A binder for this site on the DUF1330 domain-containing protein from Pleosporales faces a mixed chemical problem. A helix runs into a loop and then a strand, presenting small nonpolar side chains among exposed peptide groups. Burying the former is generally favorable, whereas burying the latter is costly unless their hydrogen bonds to water are replaced.

Target sequence: MPCLPINYTALAEASKSFDPTTPIYMLNLLKYRPQATYLPEHAALAGEPCTGPDAWHRYVTALGPLLPTGAARFFVGNVVAEAVVPKGESWDVVGINVYPSLDAFRKMVESRQYQEGAMPHRLAALEDFRLVVLDKLEF

Starting minibinder, 81 residues: MRRLEDLSPEEREELKKKLEKINENFYFKGQGQPGAEKKLEEELRKKSPEEIRLLYELMLELPWNPDNALFKIIKKVYEEL

Co-folded model of the target and the binder:
């Protein structure tokens, strides 16, 4: 499955009805490229040749200044085995980050600073990616 | 006390790596734990006034969210030097 862009329309639609004060949990599934591959228009950010995991680190570094207060890592883990997946599907890492609200997340990923400074590294790092907005259930 | 523009290219690169490590440790290795902000502040206050000033000046060159916790904490420590 090719790496897909963020569906900004889906986020905007969700924000119309989702409680603006409820924290969200952003599920990330990552499949790294062996070597980072920057688009030609992102060459200024490419720096030294690097691996997919290295470019992901550049993304995380660029992302830090953009995070709102209340954003945090909730969980991160290496995939040990795919007990149930479609044939041929595999992932390297599963991460979950909390944000104080859906709109706080939307503001970050819609910003010029994210799109110009952080997103190029994410696109360079990942062969495949899933990003899903969750509401944490309390029991 | 030196300013960001006084650094050699090599010194500036080293400073960038220090800020990247602070950023990584706060947001992606320790963030979300109780007391993470207080722990970060305590670690920053161990640094020299010169280093805090340089880190703060470097952060001003980065894109920023006005509500960013790392930025607010480094700014607080800088203003209290």
């Amino acid at each position: 499955m090719p790496c897909l862009p963020i569906n900004y329309t889906a986020l905007a639609e969700a924000s119309k009805s989702f409680d603006p004060t409820t924290p969200i949990y952003m599920l990330n599934l990552l499949k790294y490229r062996p070597q980072a591959t920057y688009l030609p228009e992102h060459a200024a950010l490419a720096g030294e040749p690097c691996t997919g995991p290295d470019a992901w680190h550049r993304y995380v570094t660029a992302l830090g200044p953009l995070l709102p207060t209340g954003a945090a890592r909730f969980f991160v883990g290496n995939v040990v085995a795919e007990a149930v997946v479609p044939k041929g599907e595999s992932w390297d890492v599963v991460g979950i980050n909390v944000y104080p609200s859906l709109d706080a997340f939307r503001k970050m990923v819609e910003s010029r600073q994210y799109q110009e400074g952080a997103m190029p590294h994410r696109l360079a790092a990942l062969e495949d990616f899933r990003l899903v907005v969750l509401d944490k259930l309390e029991f | 006390m030196r300013r960001l523009e006084d650094l050699s290219p090599e010194e500036r690169e080293e400073l960038k790596k220090k800020l990247e490590k602070i950023n990584e440790n706060f947001y992606f290795k320790g963030q979300g734990q109780p007391g993470a902000e207080k722990k970060l502040e305590e670690e920053l206050r161990k640094k020299s006034p010169e280093e805090i000033r340089l880190l703060y000046e470097l952060m001003l060159e980065l894109p920023w969210n006005p509500d960013n916790a790392l930025f607010k904490i480094i700014k607080k420590v800088y203003e209290e030097l």

All structures and binding outcomes here are computational estimates, and none has been measured.

Initially, the binder's first helix lies against the target from His57 to Leu67, while a later binder loop follows target Gly64 to Thr69. Each trial mutates the best design so far, called the parent.

## Trial 1: P63G and N65P

The pair P63G and N65P ranks worse than the parent. In the binder loop, Pro63 rests on target Gln113, and Asn65 hydrogen-bonds to the backbone of target Pro65 and Leu66. The variant cannot be placed reliably. Proline lacks the backbone NH that Asn65 donates, a plausible cause, although glycine may also loosen the loop.

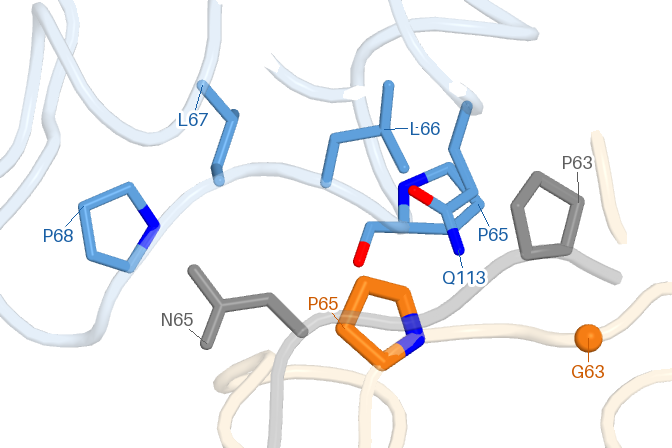
N65P and P63G on the parent's pose, with old side chains gray, new ones orange, and target residues including Pro65, Leu66 and Gln113 blue. Here and below, any dashes link polar atoms that lie close in one sampled model; the text counts only contacts that most of the models share.

## Trial 2: N68D

N68D comes out behind in the prediction. Binder loop residue Asn68 hydrogen-bonds to the backbone of target Gly64, Pro65 and Leu67, and aspartate leaves no dependable binding mode. Although similar in shape, a carboxylate cannot donate hydrogen bonds to carbonyls as the amide does, which probably explains the loss.

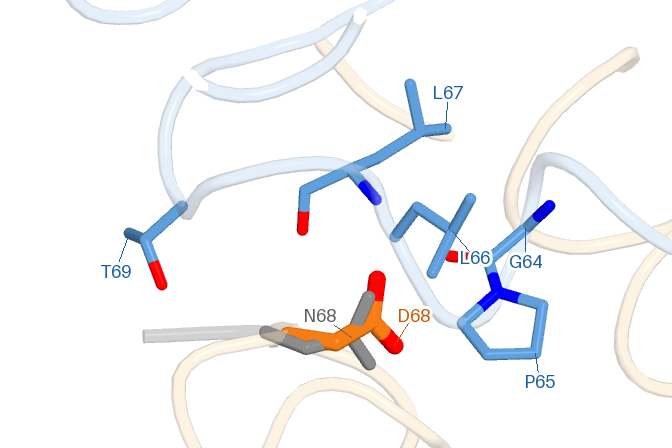
N68D on the parent's pose, beside target Gly64, Pro65 and Leu67.

## Trial 3: Q31Y

Q31Y scores about level with the parent and is not kept. Binder loop residue Gln31 touches target Ala71 and Ala72 and hydrogen-bonds to the Ala71 backbone. Tyrosine only rests against Ala71, suggesting that the hydrogen bond contributes little.

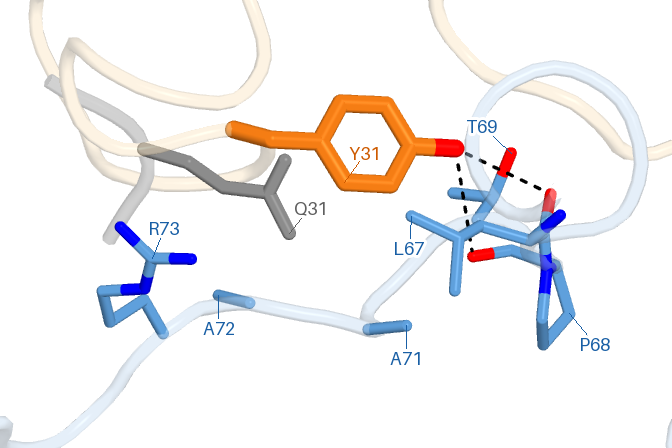
Q31Y beside target Ala71, Ala72 and Arg73.

## Trial 4: F28G and A69G

Together, F28G and A69G leave the ranking about unchanged, and the parent stays. In the binder's first helix, Phe28 covers target Val60, whereas glycine only grazes Arg73. In the fourth helix, Gly69 replaces alanine's faint contacts with a backbone hydrogen bond to target Thr69. Gain and loss may cancel, or both may be small.

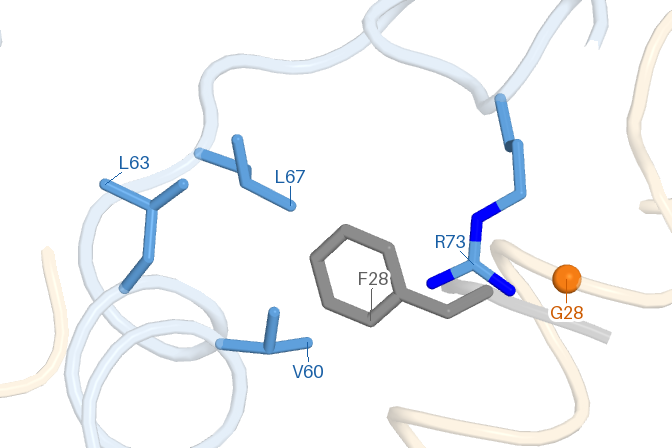
F28G near target Val60, Leu67 and Arg73.

## Trial 5: N65W

N65W is computed to be unfavorable. Where binder Asn65 bonds to the backbone of target Pro65 and Leu66, tryptophan yields no trustworthy arrangement. It retains a backbone NH, so this result, with the earlier proline, suggests that the position needs asparagine's compact polar side chain.

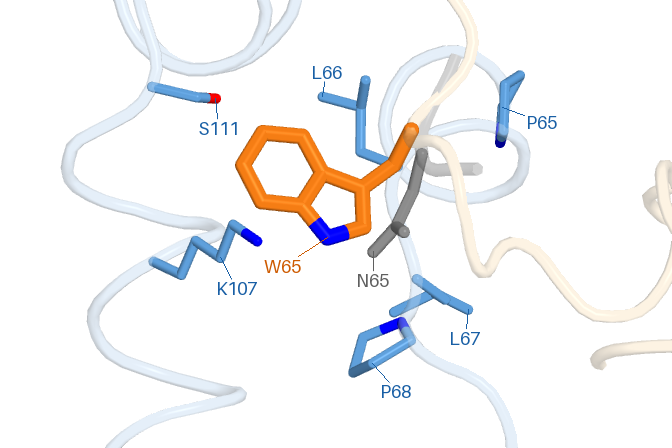
N65W near target Pro65, Leu66, Lys107 and Ser111.

## Trial 6: E20D, F28R, Q31E and N65G

The combination E20D, F28R, Q31E and N65G scores below the parent. The original residues meet target Thr61, Val60, Ala71 and Leu66, respectively, but the variant's placement is uncertain. Putting charge beside valine and removing the binder's Asn65 amide are both plausible costs that cannot be separated here.

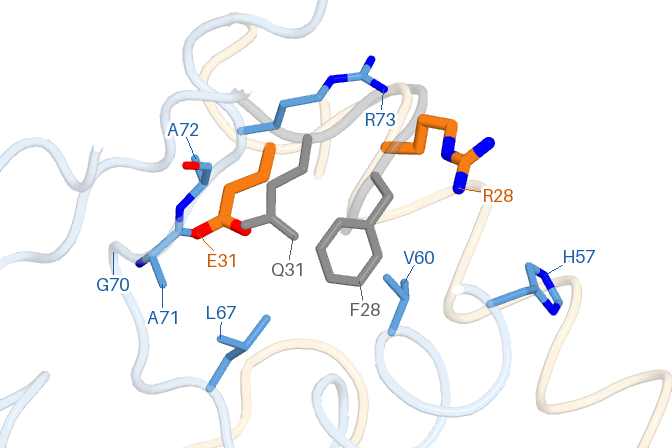
Q31E and F28R on the parent's pose, near target Val60, Ala71 and Ala72.

## Trial 7: L44I

L44I ranks far better and becomes the parent. Neither leucine nor isoleucine at this position in the binder's second helix contacts the target consistently. Elsewhere, binder Asn23 gains a hydrogen bond to the backbone of target Gly64, and binder Tyr27 settles against target Ala71 and Ala72. Moving the side chain's branch point may adjust internal packing and seat the first helix better, although the contacts do not establish a mechanism.

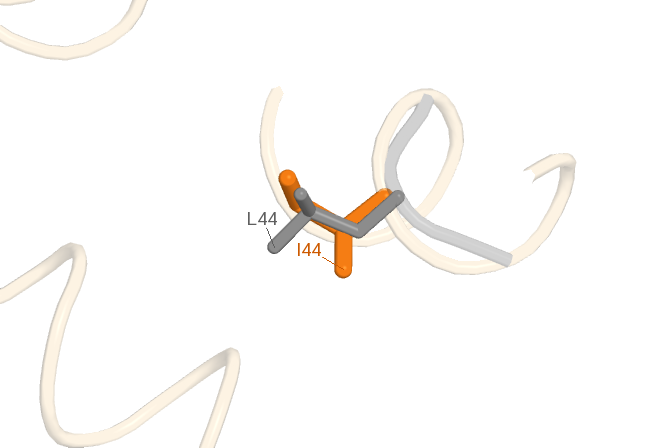
L44I with the old binder laid onto the new pose and no target residue close enough to draw.

## Trial 8: F28D, P63N, N68F and A69Q

With F28D, P63N, N68F and A69Q, the design falls far behind in the prediction. In the parent, Phe28 lies against target Val60 and Arg73, Pro63 meets Gln113, Asn68 bonds to the target backbone, and the Ala69 backbone bonds to Thr69. No convincing complex emerges for the variant. Losing a nonpolar ring in one place and an amide in another plausibly mismatches both surfaces.

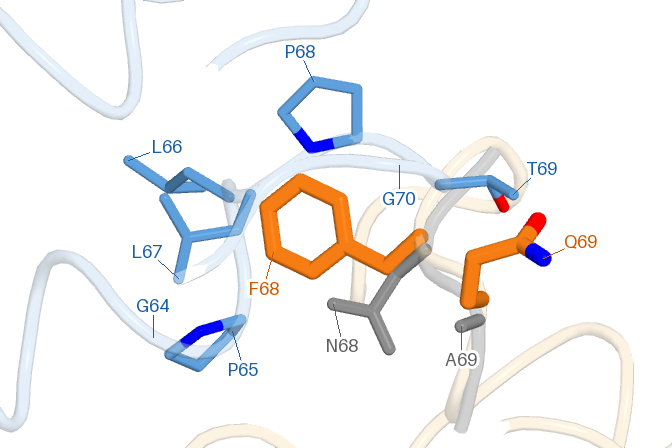
N68F and A69Q on the parent's pose, along target Gly64 to Gly70.

## Trial 9: D67E

D67E is inferior by the score. Binder loop residue Asp67 uses its backbone to hydrogen-bond with both the backbone and side chain of target Thr69. Glutamate keeps only the backbone pairing, though binder Ala69 gains contact with Thr69. Since charge is conserved, the extra methylene probably disturbs the loop's geometry.

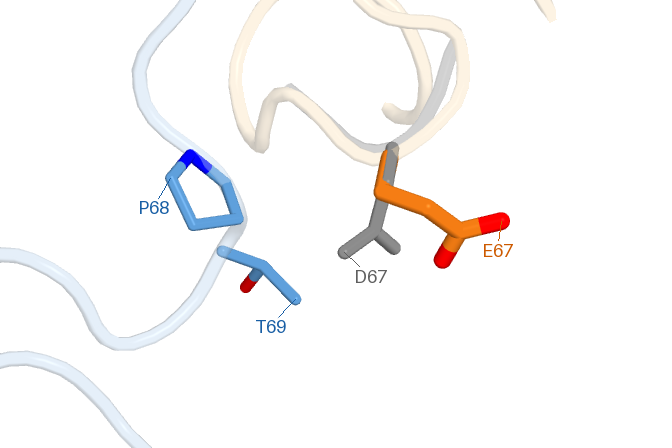
D67E beside target Pro68 and Thr69.

## Trial 10: E20N, Y27H, P63M and W64V

The set E20N, Y27H, P63M and W64V ranks far worse. Binder Tyr27 nestles among target Leu67, Ala71, Ala72 and Arg73 and hydrogen-bonds to Asn97, while Glu20, Pro63 and Trp64 meet target Thr61, Gln113 and Pro65. The variant has no reliable placement. A smaller, more polar histidine may fill the tyrosine's site poorly, but any of the mutations could contribute.

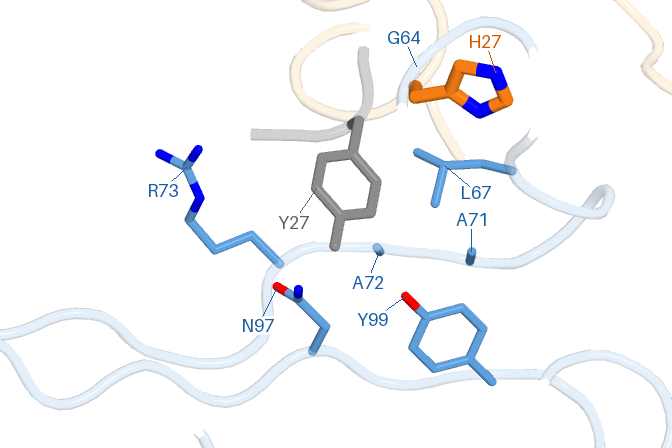
Y27H among target Leu67, Ala71, Arg73 and Asn97.

## Trial 11: Y27F, Q31G, L62I and A69P

Combining Y27F, Q31G, L62I and A69P puts the design ahead in the prediction, and all are carried forward. Binder Phe27 keeps the ring's contacts, trades the hydrogen bond to target Asn97 for packing, and pairs its backbone with that of Arg73. In the binder loops, where neither old residue made lasting contact, Gly31 brushes target Ala72 and Ile62 reaches Pro65.

Binder Pro69 leans on target Thr69 in place of alanine's backbone hydrogen bond. Binder Glu24 and Asp67 also gain hydrogen bonds to target His57 and Thr69, respectively. The fit appears to improve broadly, and no single mutation can take the credit.

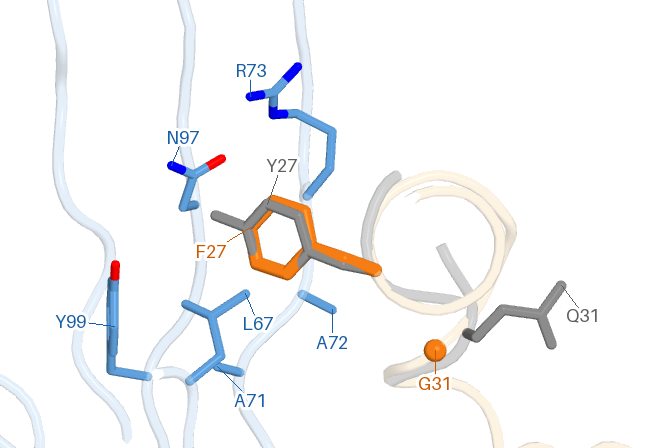
Y27F and Q31G near target Leu67, Ala72, Arg73 and Asn97.

## Trial 12: E20R, E24R, F27L and N65Q

A variant carrying E20R, E24R, F27L and N65Q scores far below the parent, and its position on the target is unresolved. In the parent's first helix, Glu20 touches target Thr61, and Glu24 hydrogen-bonds to His57 and Thr61. Arginines reverse those charges, leucine removes the ring beside target Leu67, and glutamine lengthens the amide's reach near target Leu66. Each could impair the fit.

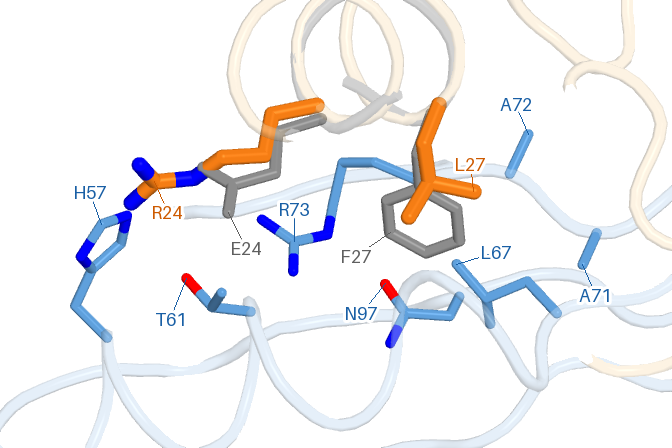
F27L and E24R on the parent's pose, near target His57, Thr61, Leu67 and Arg73.

## Trial 13: G32N and I74V

The pair G32N and I74V is superior by the score and gives the new parent. Binder loop residue Gly32 only skims target Ala72, whereas asparagine lies against both Gly70 and Ala72. Position 74, in the binder's fourth helix, makes no persistent target contact with either side chain. The added loop contact may explain the gain, but an internal effect of valine remains possible.

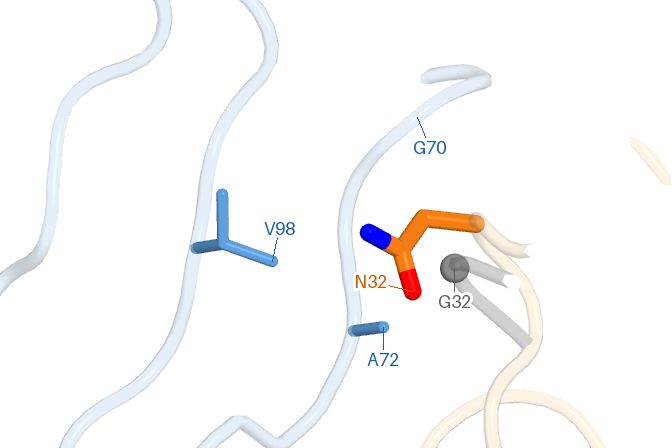
G32N beside target Gly70, Ala72 and Val98.

## Trial 14: E43I and W64Y

E43I with W64Y is computed to be unfavorable. Binder position 43, in the second helix, stays off the interface, and Tyr64 rests on target Pro65 as tryptophan does. Farther away, binder Glu24 loses its hydrogen bond to target His57. A subtle shift is possible, but the local contacts do not explain the result.

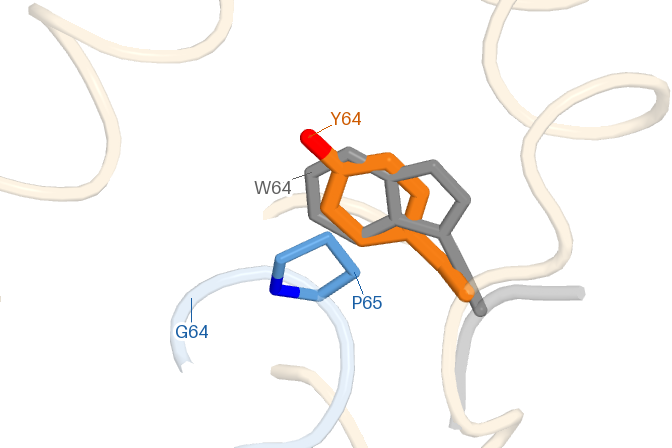
W64Y beside target Gly64 and Pro65.

## Trial 15: E20Q, F27N, E37D and P69V

Introducing E20Q, F27N, E37D and P69V makes the design rank far worse. Binder Asn27 keeps contact with target Leu67 and the backbone bond to Arg73, but loses the ring's packing against Ala71, Ala72, Arg73 and Asn97. Binder Asn32 leaves target Gly70 and Ala72 for the Arg73 backbone. Binder Gln20 and Val69 preserve their predecessors' contacts, and Asp37 in the second helix loses only a glancing touch on target Thr69. The missing ring is the likeliest cause, though it is not isolated.

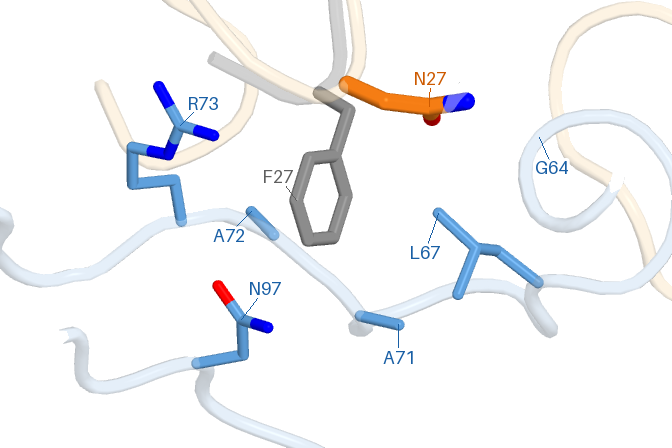
F27N among target Leu67, Ala71, Ala72, Arg73 and Asn97.

## Trial 16: F27W, F28L, N32D and K72D

F27W, F28L, N32D and K72D together come out far behind in the prediction. The parent's Phe27, Phe28 and Asn32 cover target Val60, Leu67 and Gly70 to Arg73, and its fourth-helix Lys72 hydrogen-bonds to target Thr69. The variant yields no credible complex. Tryptophan may be too large, leucine may cover less surface, and aspartate lacks lysine's reach and donor group.

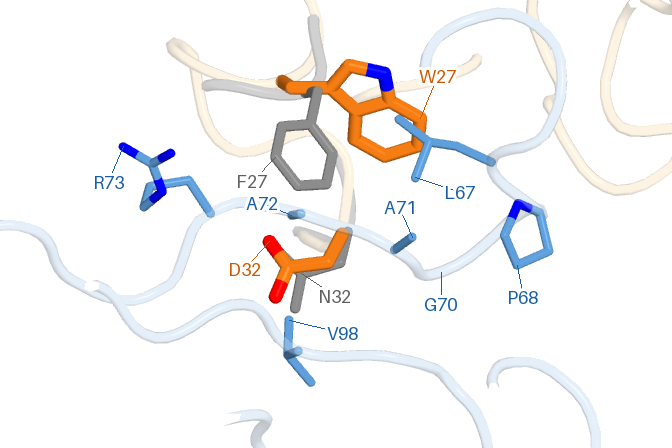
F27W and N32D on the parent's pose, near target Leu67, Gly70, Ala72 and Arg73.

## Trial 17: E20D, E24R, N68F and K72R

By the score, the combination E20D, E24R, N68F and K72R is far inferior. The replaced residues engage target His57, Thr61, Thr69 and the backbone of Gly64 and Leu67, and their successors cannot be located with confidence. Phenylalanine cannot reproduce the hydrogen bonds of binder Asn68, consistent with trial 2, although the other mutations may add to the loss.

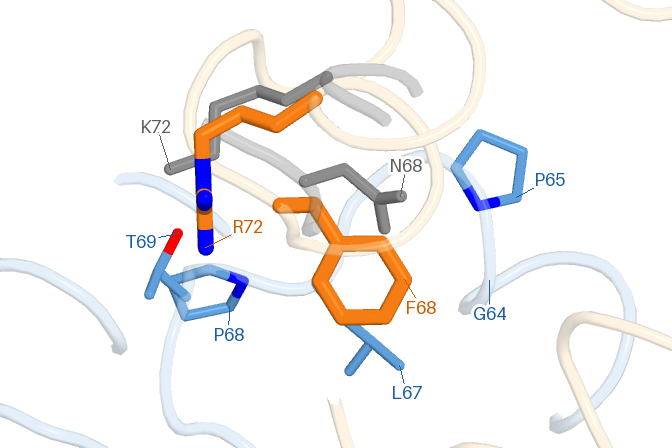
N68F and K72R near target Gly64, Leu67 and Thr69.

## Trial 18: E24Q

E24Q ranks about the same as the parent and is not adopted. Binder Glu24 hydrogen-bonds to target His57 and Thr61, whereas glutamine only brushes them and Val60. Binder Phe28 also loses contact with target Val60. This edge of the interface therefore seems to contribute little to predicted binding.

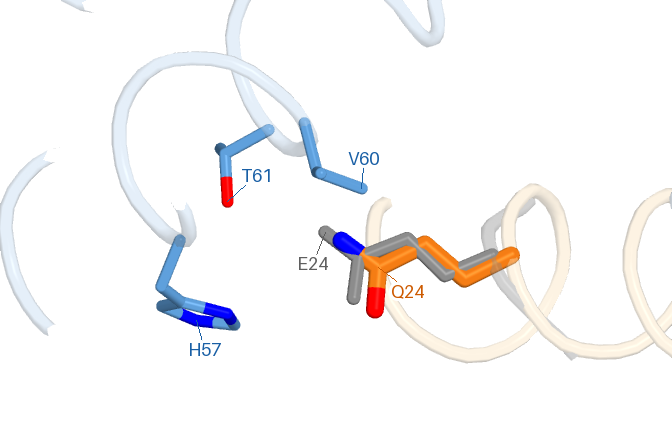
E24Q beside target His57, Val60 and Thr61.

## The resulting design and the target's preferences

The best design is the parent established in trial 13. It carries Y27F, Q31G, G32N, L44I, L62I, A69P and I74V, ranks far better than the start, and has a confidently predicted interface.

Final sequence: MRRLEDLSPEEREELKKKLEKINENFFFKGGNQPGAEKKLEEEIRKKSPEEIRLLYELMLEIPWNPDNPLFKIVKKVYEEL

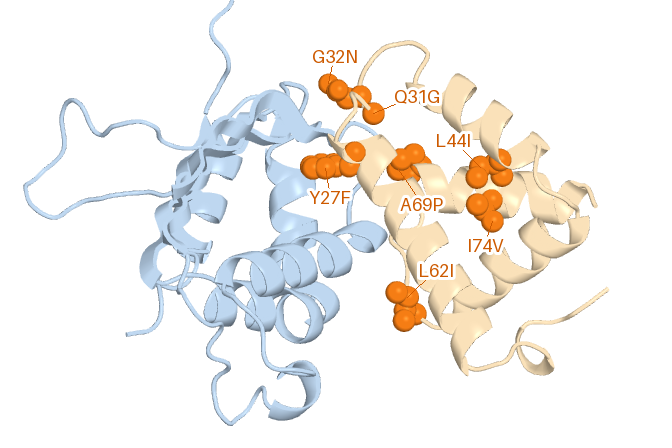
The final complex, with the target pale blue, the binder pale orange, and side chains that differ from the start as orange spheres.

The predictions favor a binder loop of short polar residues matched to the target's exposed backbone: Asn65 against target Pro65 and Leu66, Asp67 against Thr69, and Asn68 against Gly64 and Leu67. Single mutations argue against bulk at binder position 65, extra length at 67 and a carboxylate at 68.

They also favor a phenylalanine-sized ring at binder position 27, among target Leu67, Ala71, Ala72, Arg73 and Asn97. Tyrosine is accommodated, while histidine, leucine, asparagine and tryptophan appear only in much poorer variants, always alongside other mutations. Binder Asn32, Ile62 and Pro69 add surrounding contacts, with support likewise drawn from combinations. Binder positions 24, 28 and 31 seem more tolerant, although every variant with arginine at 24 or a charge at 28 ranks worse.

Finally, the predictions strongly favor isoleucine over leucine at binder position 44, away from the target, probably because the packing behind the interface governs how well the aromatic ring and its neighbors are presented.